# Reading a nanobody interface with an inhibitor I9 domain

An aspartate in a loop just past a strand marked the site, facing the arginines of the starting nanobody's CDR3. It belonged to the target, an inhibitor I9 domain-containing protein from Agaricomycetes.

Target sequence: MSGKYIVVFKDHASQDQINDYVNQVTNNGGEVTQHYDTVLKGFAAEMPDHLLTSFQASDIIEYVEPDSIVTTQQ

Starting nanobody: DVQLVESGGGLVQPGGSLRLSCAASESILRLLIMAWYRQGPGEQRELVAVIGRLGTSNYADSVKGRFTISRDNAKNMVYLLMSNLRPEDTAVYYCNRLGRGPWGQGTQVTVSS

Structure prediction before any mutation:
Amino acid sequence: MSGKYIVVFKDHASQDQINDYVNQVTNNGGEVTQHYDTVLKGFAAEMPDHLLTSFQASDIIEYVEPDSIVTTQQ
Amino acid sequence: DVQLVESGGGLVQPGGSLRLSCAASESILRLLIMAWYRQGPGEQRELVAVIGRLGTSNYADSVKGRFTISRDNAKNMVYLLMSNLRPEDTAVYYCNRLGRGPWGQGTQVTVSS
């Protein structure tokens, strides 16, 4: 299943490192819908839920937040 | 679809303060990153401040130290406290879900020397 997420990177993350995650999203059938680079580093994406675990384990990702109303019924 | 209503703008002198408010539906705000943007005359809309679900905040360099973003999840409100205002802060200010969803009408802030 896919969901909408915001992925926020730590300040030290390079654009190349961030681009690797963008590619992971698109390679897994997702879509990056917005990029952020002035106030925080990150992107908004629709992506398969199974990527969430690997993104949350990343050394350069600060956090991943849901980008929609989500009930706890899943 | 989140409905967001901005208020609190006005005309102030340089060095003055204003607090902007953003009202949202109760269930949506506590689950979302929220942001303030601004758009000056003839300019593109720019991100000013971001607040995460747990209150972590980030600011554009141009406003760091002068603006404070906050949220009150019990009231479904997001605020922007603006201090030491300058003419370059003149803009329509919008709250938004970090660039997603519909934009409201915004609230005009005018800083006149």

Every verdict on binding came from a prediction, and structures and outcomes alike were computed, not measured. Numbering is sequential along each chain rather than by an antibody scheme.

That aspartate was target D67. The target also offered acidic D11, E62 and E65, and a largely nonpolar surface formed by I6, V8, Y36, V39, L40 and Y63. Each variant was made by editing the parent, the best nanobody so far.

## CDR3 and the aspartate loop

V50T+R53L+R100V was expected to reduce affinity sharply. In the parent, binder V50 rested against target V39 and L40, binder R53 made a backbone hydrogen bond to target E65, and binder R100 formed a salt bridge with target D67. The variant could not be placed reliably, and no single edit could be blamed.

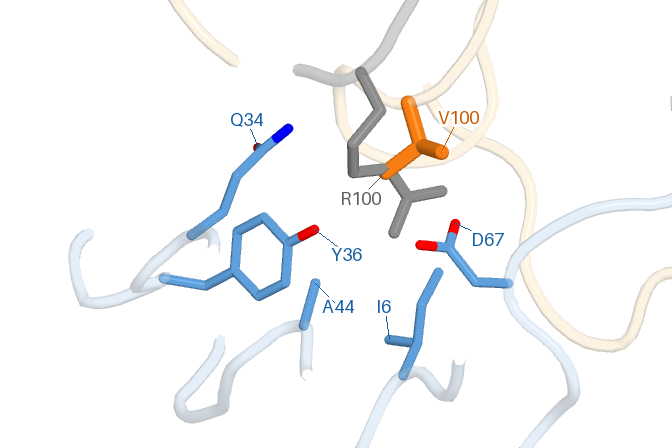
R100V is shown with the old side chain gray, the new one orange, and target I6, Q34 and D67 blue. Throughout, dashed lines are the polar contacts of just the one model drawn; a bond that most other predictions lack is treated as absent in the text.

R100S had a negative predicted effect. Its pose was also uncertain, but a short, neutral serine probably could not replace the arginine's charge pairing with target D67 or its contact with target I6.

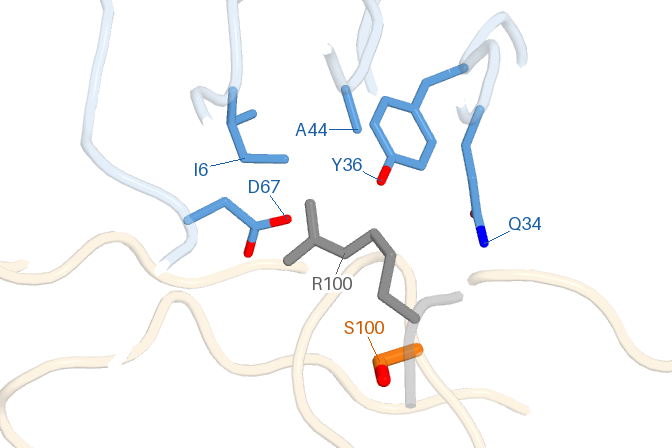
R100S is shown beside target I6, Q34 and D67.

G99T left predicted affinity about the same. Threonine kept the backbone hydrogen bond to target Q34, met target I6 and hydrogen-bonded to target D67. However, binder R97 and L98 lost hydrogen bonds, which may have cancelled the gain. The starting design remained the parent.

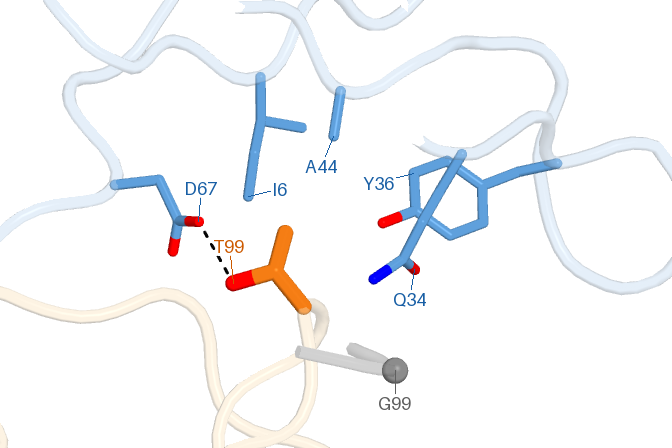
G99T is shown among target I6, Q34, Y36 and D67.

## Charged positions in CDR2 and CDR3

N58K was expected to enhance affinity and was carried forward. Asparagine had touched only target V39. Lysine kept that contact, reached target L40 and formed salt bridges with target D11 and E62. Its hydrocarbon stem and positive tip plausibly suited a spot where nonpolar residues bordered acids.

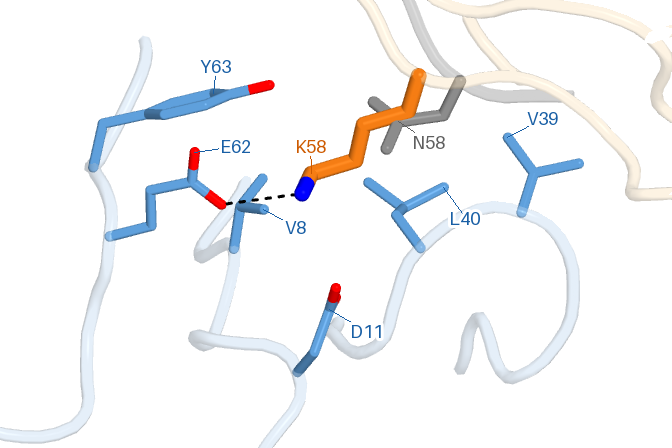
N58K is shown with target D11, V39, L40 and E62.

For R100G, the predicted effect was strongly negative. Arginine had paired with target D67, despite lying near the like charge of target K4. No dependable pose emerged, so the lost salt bridge and a floppier loop were only possible explanations.

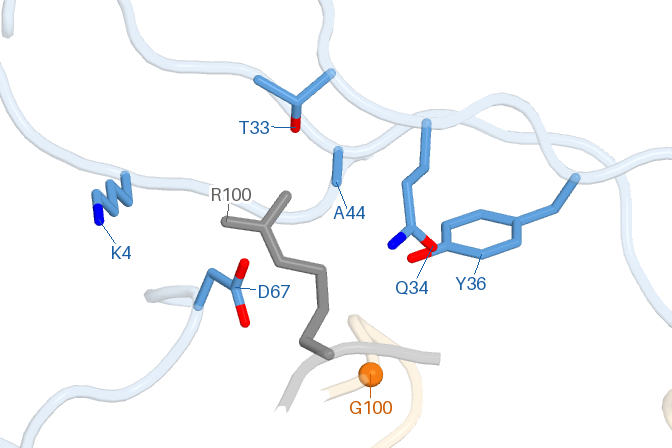
R100G is shown near target K4, Q34 and D67.

## Nonpolar contacts of CDR1 and CDR2

L31W was expected to reduce affinity. Leucine had leaned on target I69, whereas tryptophan found no stable partner, and binder L32 and R53 lost contacts too. The bulky ring may have unsettled the neighbouring loops.

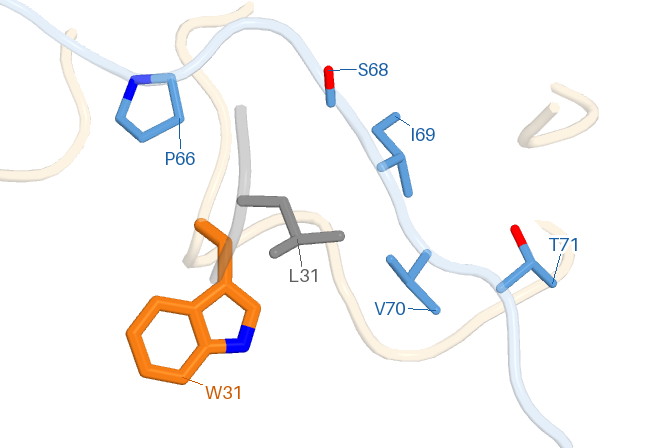
L31W is shown beside target P66, S68 and I69.

The predicted effect of V50L was negative. Valine had touched target V39 and leucine added target L40, but binder R53 lost its contact with target P66. Extra bulk in one place perhaps cost fit in another.

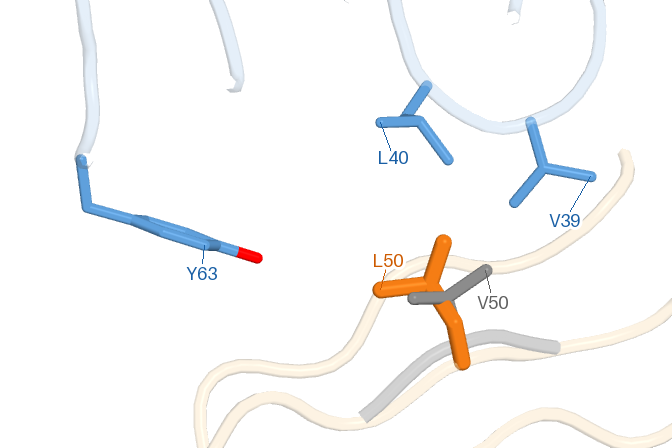
V50L is shown with target V39, L40 and Y63.

I33M had a positive predicted effect and joined N58K in the parent. Isoleucine had contacted only target I6 in the preceding model, while methionine lay across target I6, V8, Y63 and E65. Its longer, unbranched chain seemed to follow the strand surface better, even though binder R53 gave up some packing.

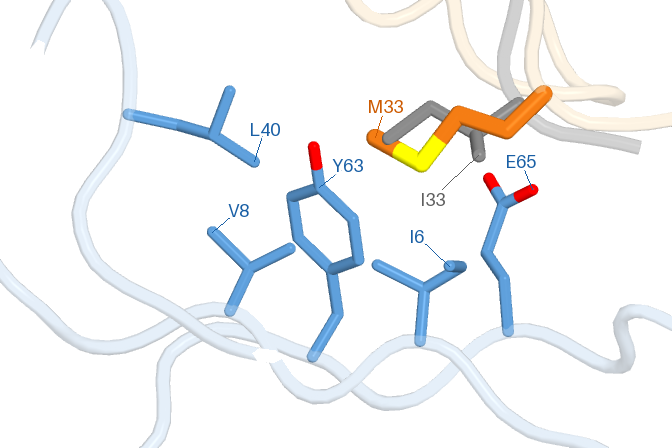
I33M is shown against target I6, V8, Y63 and E65.

## Around the aspartate loop

L32F+K58N+R100A was expected to reduce affinity. Phenylalanine touched target D67, S68 and I69, just as leucine had. The other edits removed salt bridges, from binder K58 to target E62 and from binder R100 to target D67. Lost charge pairing was a likely cause, though this variant could not apportion it.

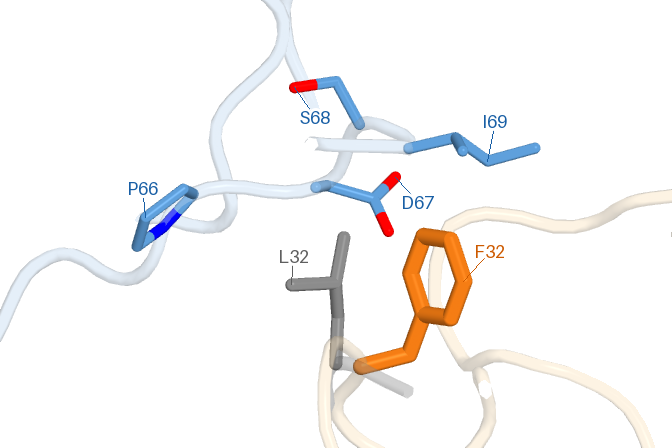
L32F is shown beside target D67, S68 and I69.

G99T, made on the current parent, had essentially no predicted effect and was not kept. Glycine had only grazed target Q34, while threonine hydrogen-bonded to target Q34 and D67. Binder L98 again lost its backbone hydrogen bond to target Y36, suggesting another even trade.

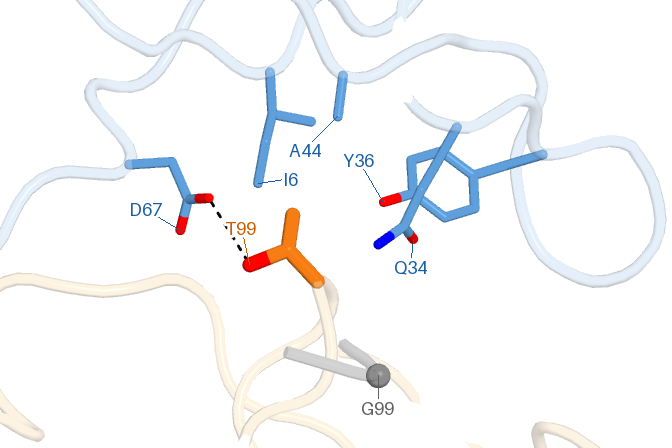
G99T is shown near target Q34, Y36 and D67, with the old binder laid onto the new pose.

## The strand surface and its neighbours

M33A was expected to reduce affinity greatly. Alanine gave up methionine's spread across the strands and merely brushed target E65, while binder L32 lost touch with target D67. A methyl group was apparently too small to fill this space.

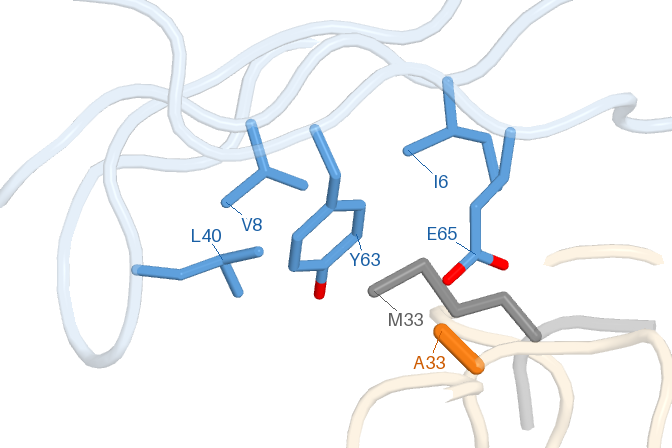
M33A is shown against target I6, V8, Y63 and E65.

For M33Q+G52S+R100G, the predicted effect was negative. Glutamine hydrogen-bonded to target Y63 and E65 but missed target V8, serine met target Y63, and glycine forfeited the salt bridge to target D67. The new polar contacts apparently fell short of offsetting the combined losses.

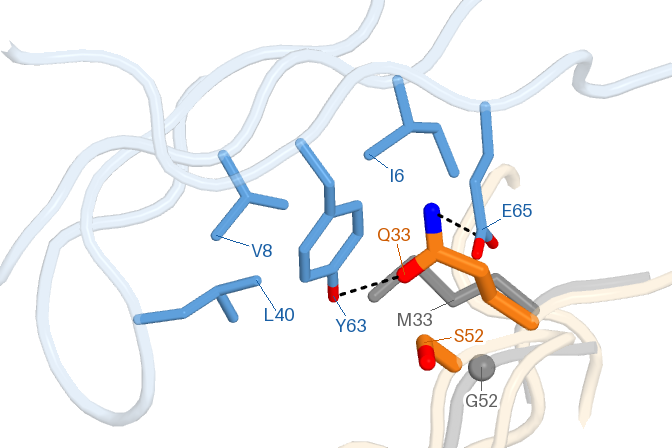
M33Q and G52S are shown with target V8, Y63 and E65.

R100M was expected to reduce affinity. Methionine touched target I6, Q34, A44 and D67, a broader footprint than arginine's, but could not form the salt bridge. In this parent, arginine's charge and hydrogen-bonding ability seemed worth more than added packing.

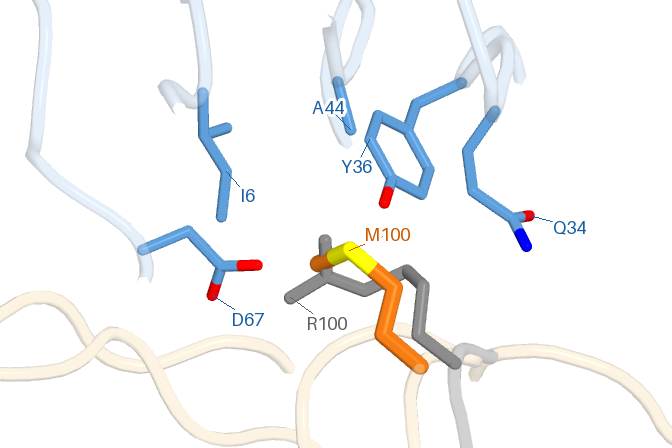
R100M is shown among target I6, Q34, A44 and D67.

## Across the binding loops

L32F+Y59H+G99T had a positive predicted effect, and all three edits entered the parent. Phenylalanine kept leucine's partners, histidine skimmed target V39 as tyrosine had, and threonine hydrogen-bonded to target Q34 and D67. Elsewhere, binder R53 settled against target E65 and P66, and binder K58 regained its salt bridge to target D11, while binder R97 lost its bridge to target D67. G99T alone had been neutral, so the gain presumably required at least one of the other edits, but the contacts did not reveal which.

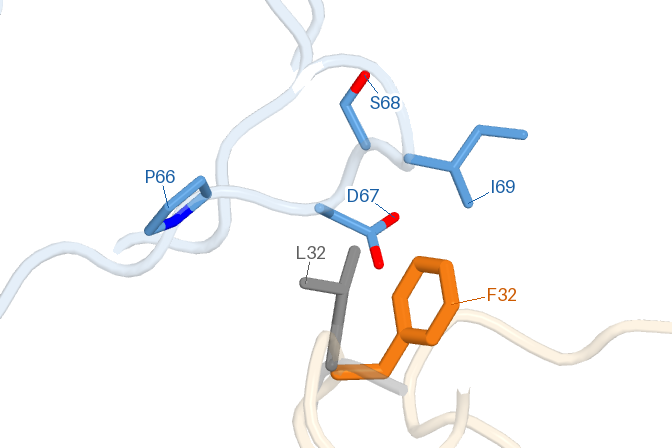
L32F is shown with target P66, D67, S68 and I69.

I28L+G52L+R53V was expected to reduce affinity severely. Binder L28 lost isoleucine's faint contact with target I69, and binder L52 hardly reached target E62. Valine met target Y63 but gave up arginine's salt bridge and backbone hydrogen bond to target E65. The whole pose shifted, so the loss could not be traced to one edit.

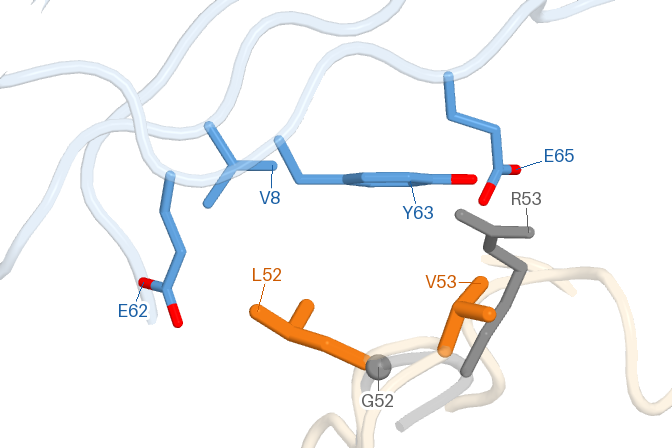
R53V and G52L are shown near target E62, Y63 and E65, with the old binder laid onto the new pose.

The predicted effect of M33I+K58N+H59Y was strongly negative. Isoleucine no longer reached target V8, asparagine lost the salt bridges to target D11 and E62, and tyrosine remained marginal. This agreed with the earlier, separate gains from I33M and N58K, without isolating any one reversal.

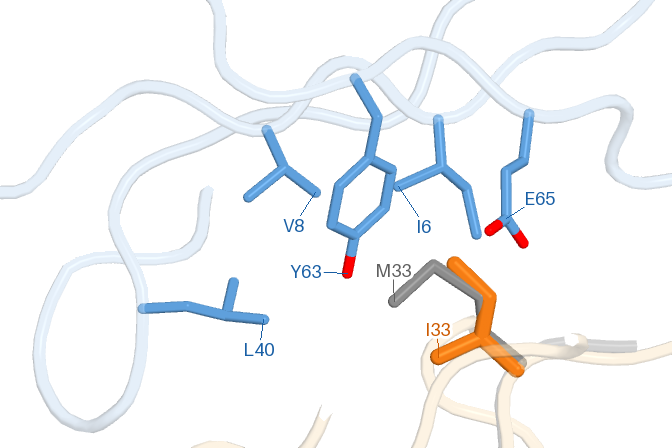
M33I is shown against target I6, V8, Y63 and E65.

M33T was expected to reduce affinity by a wide margin. Threonine hydrogen-bonded to target Y63 and E65 but lost methionine's packing, and binder R53 lost its backbone hydrogen bond to target E65. Taken with alanine, glutamine and isoleucine, this suggested that the position needed both reach and nonpolar character.

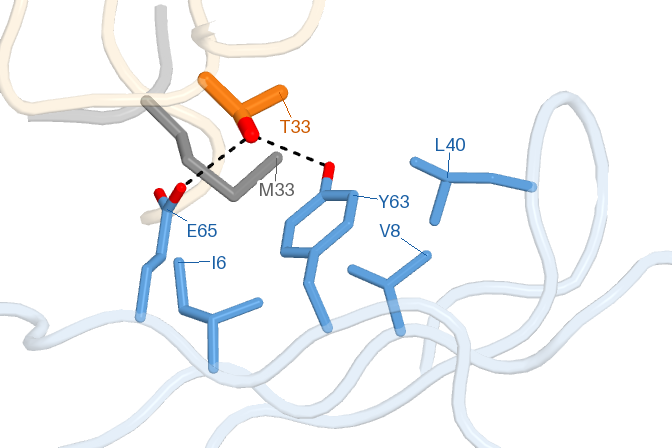
M33T is shown with target I6, V8, Y63 and E65.

## The whole interface

The best design carried L32F+I33M+N58K+Y59H+G99T. Together these edits were expected to enhance affinity greatly over the start, although confidence in the modelled interface was only moderate.

Final nanobody: DVQLVESGGGLVQPGGSLRLSCAASESILRLFMMAWYRQGPGEQRELVAVIGRLGTSKHADSVKGRFTISRDNAKNMVYLLMSNLRPEDTAVYYCNRLTRGPWGQGTQVTVSS

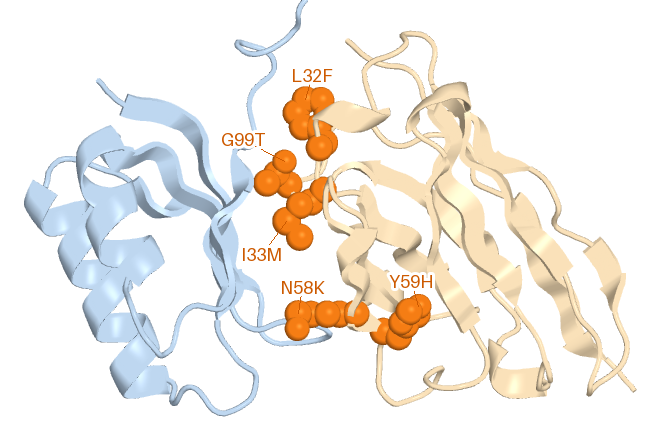
The final complex is shown with the target pale blue, the binder pale orange, and side chains that differ from the start as orange spheres.

The predictions favored a nonpolar centre flanked by positive charges. Binder position 33 did best with long, flexible methionine across target I6, V8 and Y63, and position 58 with lysine reaching target D11 and E62. Binder R53 paired with target E65, though it was never edited alone. Binder F32, L47, V50 and L98 supplied the surrounding nonpolar contacts.

Arginine was also favored at binder position 100, where every replacement fared worse. Those comparisons used parents in which it paired with target D67. In the final model it hydrogen-bonded to target Q34, and binder T99 supplied a hydrogen bond to the aspartate.

The predictions argued against short or polar side chains at binder position 33, extra bulk at positions 31 and 50, and removing the positive charges that faced the target's acids. They also cautioned against trusting a new contact without checking what neighbouring residues had lost.